# Tuning an antibody Fv against a UK114-like ribonuclease

The target was a ribonuclease UK114-like protein, possibly a single domain of it, from Malacalcyonacea soft corals. The binding site was a cluster of surface loops.

Target sequence: MLVSKFTDSKHGEWYGYLNEKGELTHRFKGGPFKGCFHVPPAGPYSQAIVADRTIYVAGQIGLDPKDSKFVGEDIQSQTRQCLNNIKSILEAGESSLEKVVKVTVYLADINDYNEMNKVYSEFFHVAKPARVALEVANLPKSARVEIDAIGMVGDVIMDNAQANL

Starting Fv: VH: EVQLVESGGGVVQPGRSLRLSCAASGFDFEYADLHWVRQAPGRGLEWVAVIIGPKGIKHYVDSVKGRFTISRDNSKNTLYLQMNSLRAEDTAVYFCASTKDEFSNYLAYWGQGTLVTVSS VL: DIQMTQSPSSLSASVGDRVTITCRASQSISKSLNWYQQKPGKAPNLLIFAAKNLHSGVPSRFSGSGSGTEFTLTISSLQPEDFAAYYCLQDSGGDGTFGQGTRLEIK

This is the structural model for those sequences.
């Protein structure tokens, strides 16, 4: 399978996979891999990376990005800010919460799970990505929760099985 | 072999200015949170200011807002405190302190301090 | 602003004694509390971070506990070199607040 570059007057440059017979088998918009940032990162990593049609969002803690302070000490406010930070990063990378496919939730205390989950459900009540949640020994800046996400960029077809019921 | 070395302290009259420097080595200066902490003679520790990570977000204790400016130069691994409109109550030993890295928020590294005396 | 109330302000004890120092925060700071030791004429040294974690090189006779608003530093068997001032520091917001300190004097 070969990746080939194409140009047409309607879409500009785009890429596709060719089989061994030279037939187009896949088509995707965009170009080579690029990073997605407008603000310097807090550490030696990117806030997100876009590769092909996939966006990888670095773990977020409940800090207000403007002043680097926790929005509150409670799990609910920290979870809400984590998810708002993720939402903002996804939107800057031309993605959205509805396009998230995987989430990892890191908790400082597993007893916070139910209260974290209540806030999480406000953000992911329609799109329900694959998820893991686990307790860890320590989180950055002594946060109570950290959340990362993997999502899609561009058009996504959602097959909602419940729509057939 | 982490080192923080303060300099620029001295005796000054009220209303004057001083600039403190803190030369740093042995840790990842750019990604640490960098602090000034002071201790008046015979008194406890008082946090003064922070410059947070590479974004350089700054916070100050209320008593110095508008008079003190924290800054850093990553090319020289040096933290600064510009102290303007000095008052007698600013008399203290000034410590430079730092977090280990971008992960921690506790002050792991400390200098030995430089004395600032504000008197007429 | 978060206020830190540290007690006692001074304490006299003998070598071998168990010593406890307490900090109270004016609002919950979860586990964002650190303990420092300061010997006369020296810079502070970190003992405990995040309420209970022993910093590298700190003797095991030091321990921390607490969460929320109440925190303690315990020295299980006081040694002559432990004669110093002790401070708590909250760091939950990027800025910090010290307790007023405890002077530990040998009897």
């Amino acid at each position: 399978m070969l990746v080939s570059k194409f140009t047409d007057s309607k879409h500009g440059e785009w890429y596709g996979y060719l089989n061994e017979k030279g037939e187009l088998t896949h088509r995707f918009k965009g170009g080579p891999f690029k990073g997605c940032f407008h603000v310097p990162p807090a550490g030696p990593y990117s806030q997100a990376i876009v590769a092909d049609r996939t966006i990888y969002v670095a773990g977020q803690i409940g800090l207000d990005p403007k002043d680097s302070k926790f929005v509150g000490e409670d799990i609910q406010s920290q979870t809400r800010q984590c998810l708002n930070n993720i939402k903002s990063i996804l939107e800057a990378g031309e993605s959205s919460l509805e396009k998230v496919v995987k989430v990892t939730v890191y908790l400082a205390d597993i007893n916070d799970y139910n209260e974290m989950n209540k806030v999480y459900s406000e953000f992911f009540h329609v799109a329900k990505p694959a998820r893991v949640a686990l307790e860890v020994a320590n989180l950055p800046k002594s946060a109570r929760v950290e959340i990362d996400a993997i999502g899609m960029v561009g058009d996504v077809i959602m097959d909602n099985a419940q729509a057939n019921l | 072999e982490v080192q923080l070395v303060e300099s620029g302290g001295g005796v000054v009259q009220p209303g004057r200015s001083l600039r403190l420097s803190c030369a740093a080595s042995g840790f990842d200066f750019e990604y640490a949170d960098l602090h000034w902490v002071r201790q008046a003679p015979g008194r406890g520790l008082e946090w003064v200011a922070v410059i947070i990570g590479p974004k350089g977000i700054k916070h100050y204790v209320d008593s110095v807002k508008g008079r003190f400016t924290i800054s850093r130069d990553n090319s020289k691994n040096t933290l600064y405190l510009q102290m303007n409109s000095l008052r007698a109550e600013d008399t203290a030993v000034y410590f430079c302190a730092s977090t280990k890295d971008e992960f921690s928020n506790y002050l792991a590294y400390w200098g030995q301090g430089t004395l600032v005396t504000v008197s007429s | 602003d978060i206020q830190m109330t540290q007690s006692p302000s001074s304490l006299s004890a003998s070598v071998g004694d168990r010593v406890t120092i307490t900090c109270r925060a004016s609002q919950s700071i979860s586990k964002s509390l650190n303990w420092y030791q300061q010997k006369p004429g020296k810079a502070p040294n970190l003992l405990i971070f995040a309420a209970k974690n022993l910093h590298s090189g700190v003797p095991s006779r030091f321990s921390g506990s607490g969460s929320g608003t109440e925190f303690t530093l315990t020295i299980s068997s006081l040694q002559p070199e432990d004669f110093a001032a002790y401070y708590c520091l909250q760091d939950s917001g990027g800025d910090g607040t010290f307790g007023q300190g405890t002077r530990l004097e040998i009897k």

H: and L: mark the binder's heavy and light chains, unprefixed residues are the target's, and numbering is sequential along each chain. All structures and binding effects were computed rather than measured, so they may be mistaken.

## Round 1

H:Phe103→Asp replaced a ring lying against Asn138, Leu139 and Pro140, while H:Asn105→Asp replaced a residue hydrogen-bonded to the Lys141 backbone. The variant was predicted to be strongly affinity-lowering. No reliable pose emerged, but two more acids in an already acidic CDR-H3 were probably costly to bury.

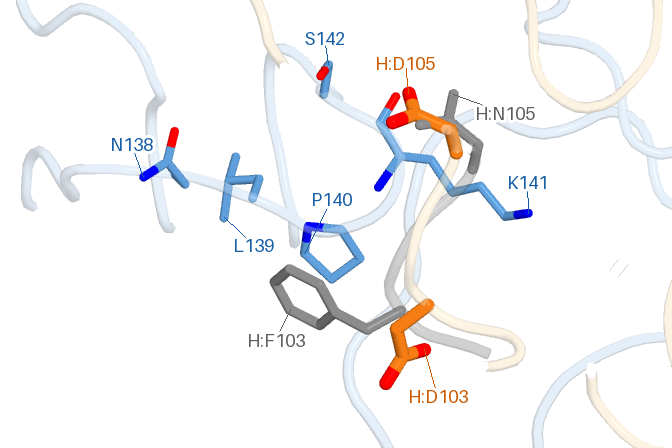
H:Phe103→Asp and H:Asn105→Asp near Asn138 through Ser142, with old side chains gray, new ones orange and target residues blue. Dashes in these pictures mark polar contacts in a single prediction; the text follows the consensus of the predictions, so the two can differ.

## Round 2

H:Asp101→Arg changed a residue that grazed Lys141, and H:Ser104→Tyr one whose backbone hydrogen-bonded to it. In short, the prediction was much worse. The complex could not be modelled with confidence, though a charge reversal beside a lysine was a plausible cause.

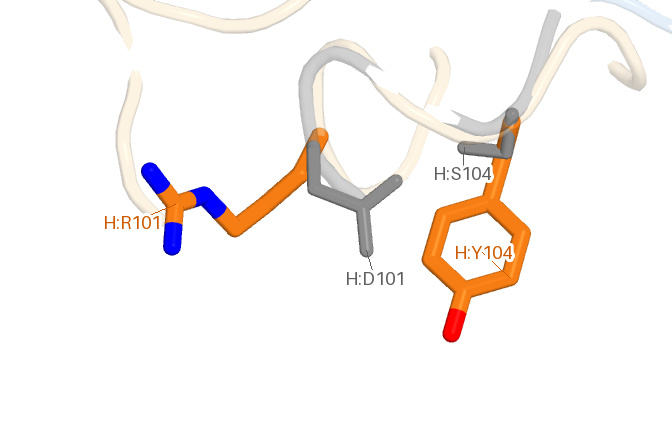
H:Asp101→Arg and H:Ser104→Tyr, with no target residues drawn.

## Round 3

H:Pro54→Ile altered a contact with Ala42, and L:Ile29→Phe enlarged a residue that scarcely reached Glu73. Together they appeared to favor binding in the model, and this became the current lead. H:Ile54 stayed on Ala42, L:Phe29 rested against Glu73, and H:Asn105 gained a hydrogen bond to Ser142. Either edit could have improved the fit.

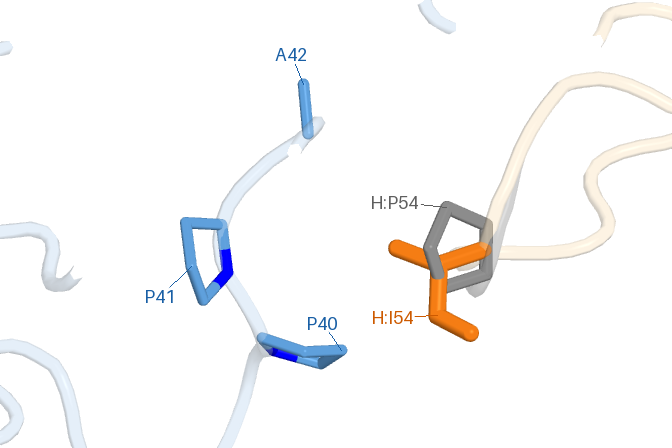
H:Pro54→Ile beside Pro40, Pro41 and Ala42.

## Round 4

H:Tyr31→Ile removed a ring covering Gly43 and Pro44, and L:Lys31→Gly a side chain brushing Ala108 and Ser142. With both introduced, the Fv became a weaker predicted binder than the current lead. H:Ile31 found no stable partner, L:Gly31 made only glancing contacts, and H:Glu102 lost its backbone hydrogen bond to Lys141. A branched side chain may cover a glycine-proline turn less well than a flat ring.

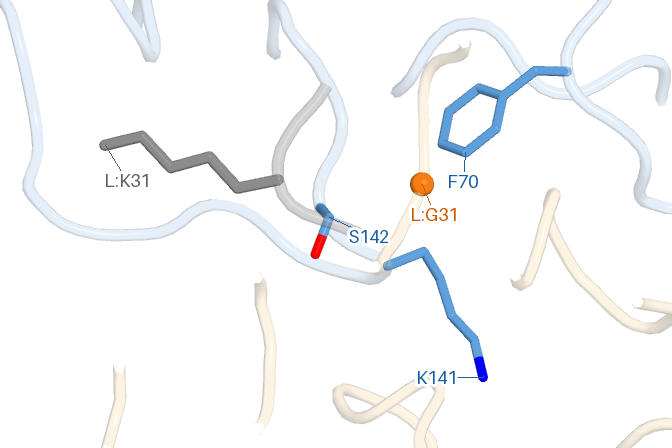
L:Lys31→Gly near Phe70, Lys141 and Ser142, with the old binder overlaid on the new pose.

## Round 5

H:Tyr31→His changed the same ring, while H:Asp33→Ser removed a salt bridge to Lys141. The pair appeared to impair predicted binding severely. There was no trustworthy pose to inspect, but I suspect the lysine missed its counter-charge.

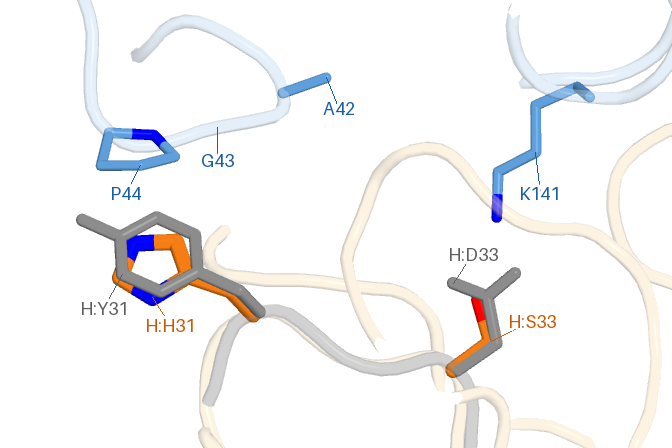
H:Tyr31→His and H:Asp33→Ser overlaid on the earlier pose, near Gly43, Pro44 and Lys141.

## Round 6

H:Ser104→Trp enlarged a residue that met Lys141 through its backbone, and L:Gly93→Ala added a methyl where glycine skimmed Ser68, Lys69 and Phe70. The variant was predicted to be affinity-enhancing and became the current lead. H:Trp104 lay against Asn138, L:Ala93 met Phe70, and H:Lys55 gained a hydrogen bond to Ser68. Both edits plausibly filled spare room, suggesting that bulk at H:104 alone did not explain round 2.

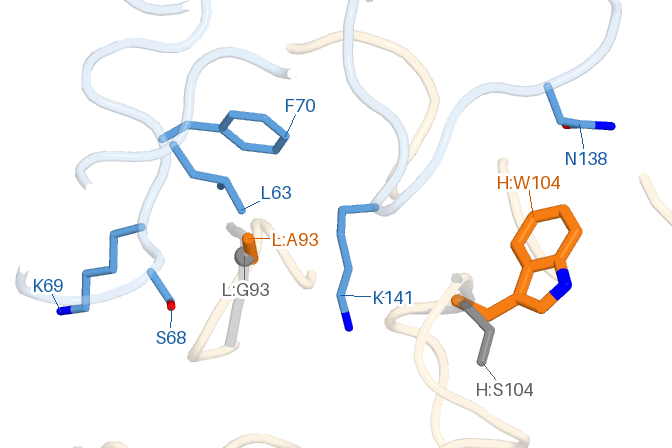
H:Ser104→Trp and L:Gly93→Ala with Phe70, Asn138 and Lys141.

## Round 7

L:Ser92→Thr altered a hydrogen-bond partner of Glu73, and L:Gly94→Phe a residue just within reach of Ser68. In a word, the prediction was neutral, so the current lead stayed. L:Phe94 settled against Ser68 and Lys69, but the Glu73 hydrogen bond went, along with the packing of L:Phe29 and L:Ala93. Gains and losses may have cancelled.

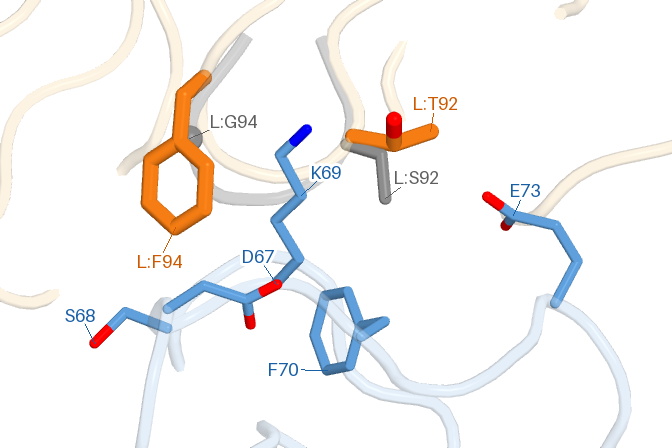
L:Ser92→Thr and L:Gly94→Phe near Ser68, Lys69 and Glu73.

## Round 8

H:Phe103→Leu shrank the side chain spanning Asn138 to Pro140, and L:Lys31→Arg replaced a lysine by then hydrogen-bonded to the Ala137 backbone. Together they appeared to disfavor binding heavily in the model. H:Leu103 kept the backbone pairing with Lys141 but covered only Pro140, and L:Arg31 lost the Ala137 bond. Either loss could have mattered.

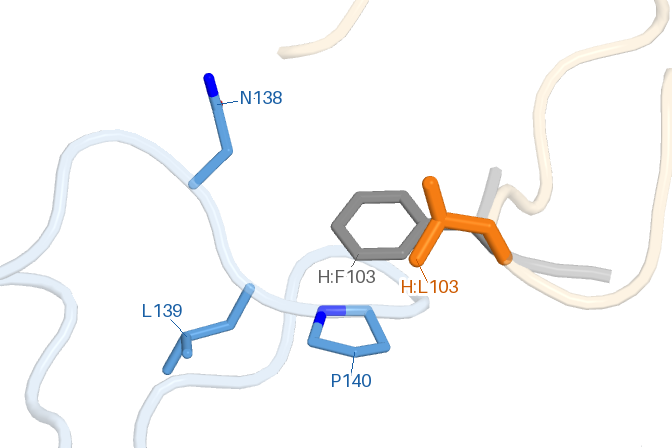
H:Phe103→Leu beside Asn138, Leu139 and Pro140.

## Round 9

H:Asp33→Phe replaced the acid paired with Lys141, and H:Lys55→Trp a residue touching Pro40, Ala42 and Ser68. With these in place, the Fv became a weaker binder by prediction. H:Phe33 leaned on Lys141 and H:Trp55 on Pro40 and Pro41. That packing probably could not repay the lost salt bridge and the hydrogen bonds lost from Ser68 and the Lys141 backbone.

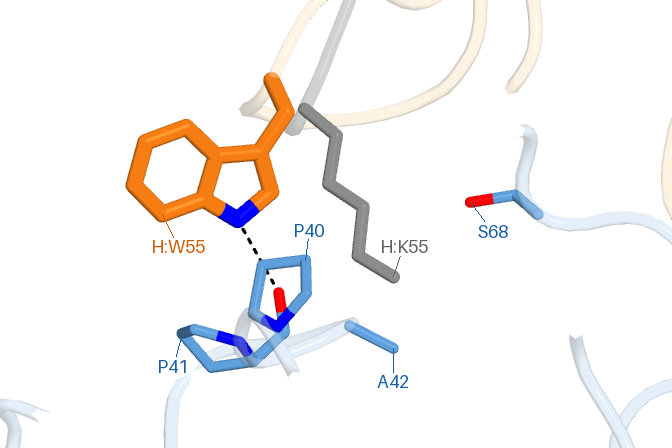
H:Lys55→Trp near Pro40, Pro41, Ala42 and Ser68.

## Round 10

H:Tyr31→Phe took the hydroxyl off the ring over Gly43 and Pro44, and H:Asn105→His changed a partner of the Lys141 backbone. The pair appeared to impair modelled binding. Both new residues kept the old contacts, so these offered little explanation.

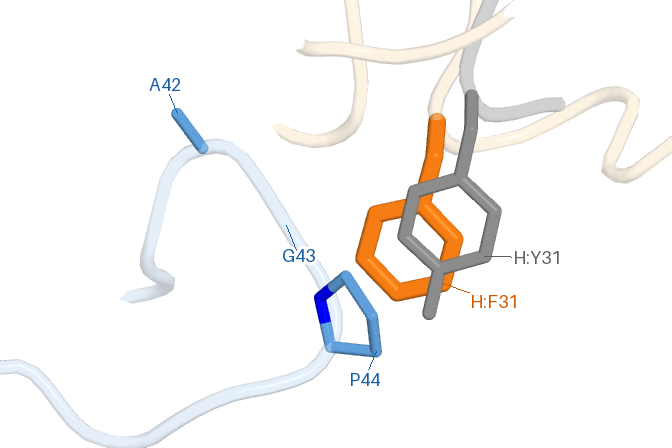
H:Tyr31→Phe beside Ala42, Gly43 and Pro44.

## Round 11

H:Lys55→Glu reversed the charge beside Pro40, Ala42 and Ser68, while H:Trp104→Ser withdrew the ring from Asn138. The variant was computed to be affinity-lowering. H:Glu55 touched only Pro40, and H:Ser104 offered just a backbone hydrogen bond to Lys141. Reduced coverage at both positions was a likely cause.

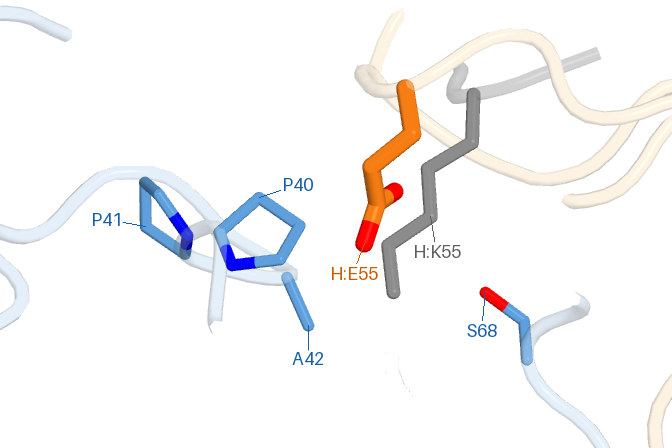
H:Lys55→Glu near Pro40, Ala42 and Ser68.

## Round 12

L:Asp91→Met replaced an acid with no lasting target contact, and L:Gly94→Ser a glycine that grazed Ser68. In a word, the prediction was better, making this the current lead. The contacts did not show why: L:Met91 stayed off the target, L:Ser94 only brushed Lys141, and the salt bridge from L:Asp95 to Lys69 disappeared. An effect on the shape of CDR-L3 is my guess.

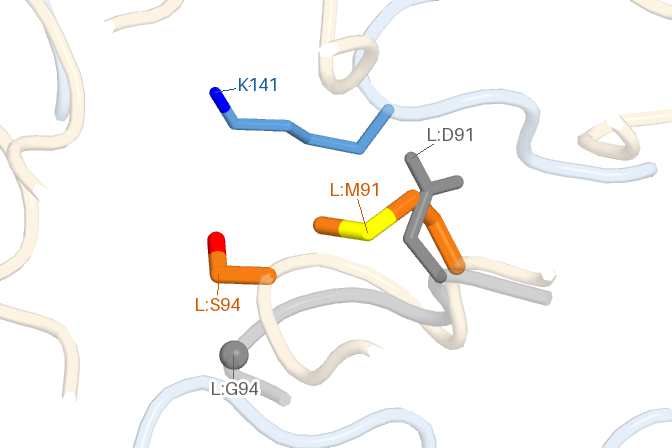
L:Asp91→Met and L:Gly94→Ser with Lys141.

## Round 13

L:Ser28→Trp replaced a hydrogen-bond partner of Arg144, and L:Ala93→Trp the methyl against Phe70. Together they appeared to disfavor predicted binding strongly. Yet L:Trp28 touched Glu73 and Arg144, and L:Trp93 reached Leu63, Ser68, Lys69, Phe70 and Lys141. Crowding, or the lost Arg144 hydrogen bond, may have outweighed the added surface.

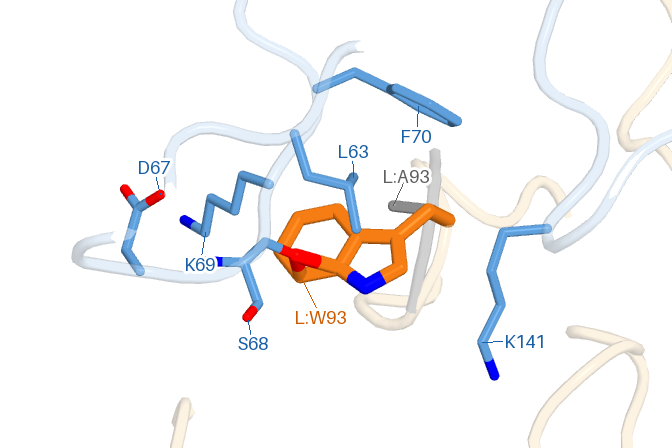
L:Ala93→Trp among Leu63, Ser68, Lys69, Phe70 and Lys141.

## Round 14

H:Phe103→Thr removed the ring along Asn138 to Pro140, and L:Phe29→Asn the ring on Glu73. Once both were introduced, the Fv was expected to bind more weakly. H:Thr103 kept only Pro140 and its backbone bond to Lys141, while L:Asn29 hardly reached Glu73. As with leucine, the side chain at H:103 seemed too small to span the loop.

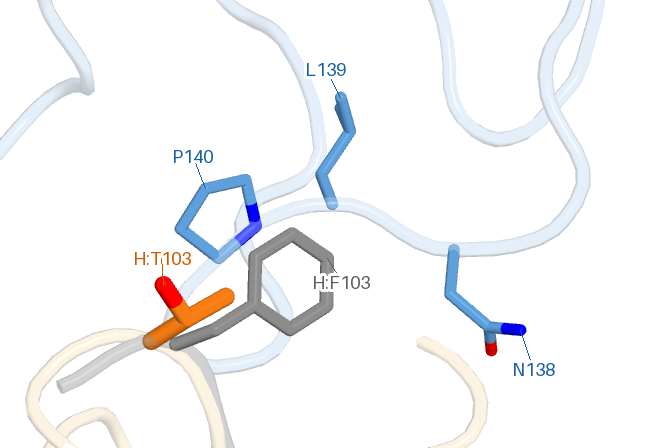
H:Phe103→Thr beside Asn138, Leu139 and Pro140.

## Round 15

L:Gln27→Ile changed a residue that skimmed Glu73, and L:Phe29→Leu one pressed against it. The pair appeared to leave predicted binding about the same and was not kept. L:Ile27 took over the Glu73 contact and the L:Leu29 backbone hydrogen-bonded to Arg144, possibly compensating for the missing ring.

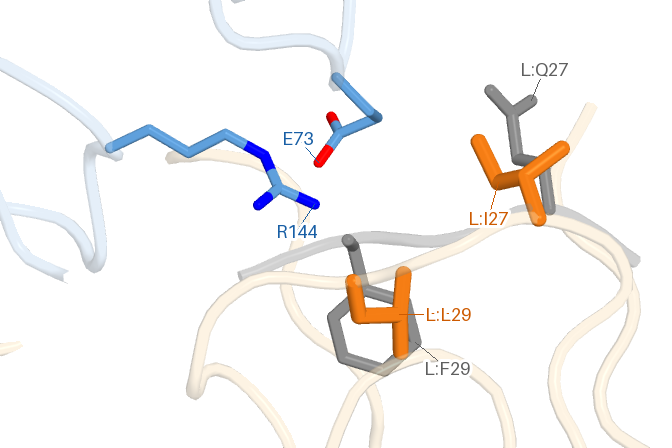
L:Gln27→Ile and L:Phe29→Leu near Glu73 and Arg144.

## The final design

The best design came from round 12 and was predicted to bind far better than the start. It carried H:Pro54→Ile, H:Ser104→Trp, L:Ile29→Phe, L:Asp91→Met, L:Gly93→Ala and L:Gly94→Ser.

Final Fv: VH: EVQLVESGGGVVQPGRSLRLSCAASGFDFEYADLHWVRQAPGRGLEWVAVIIGIKGIKHYVDSVKGRFTISRDNSKNTLYLQMNSLRAEDTAVYFCASTKDEFWNYLAYWGQGTLVTVSS VL: DIQMTQSPSSLSASVGDRVTITCRASQSFSKSLNWYQQKPGKAPNLLIFAAKNLHSGVPSRFSGSGSGTEFTLTISSLQPEDFAAYYCLQMSASDGTFGQGTRLEIK

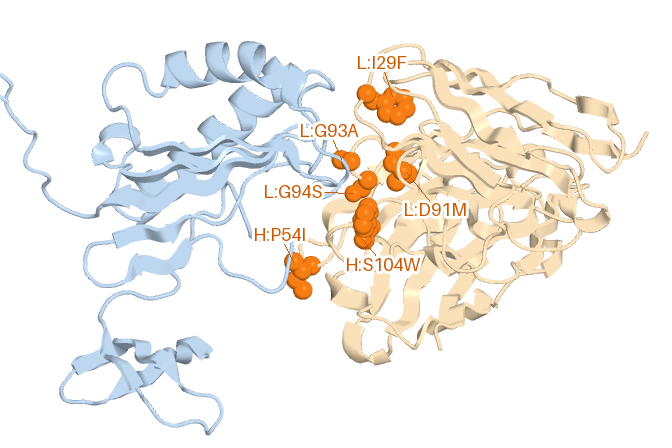
The final complex, with the target pale blue, the binder pale orange and changed side chains as orange spheres.

Because edits came in pairs, preferences at single positions remain inferences. The predictions favored surrounding Lys141 with an acid at H:33, asparagine at H:105 and hydrogen bonds from the CDR-H3 backbone. Around that core, they favored H:Phe103 and H:Trp104 along Asn138 to Pro140, H:Tyr31 over Gly43 and Pro44, and H:Lys55 reaching Ser68. On the light chain, they favored a nonpolar side chain against Glu73 and a small one at L:93.

They argued against shrinking H:Phe103, removing the H:Asp33 charge, adding or reversing charges in CDR-H3, and trading polar contacts for sheer bulk.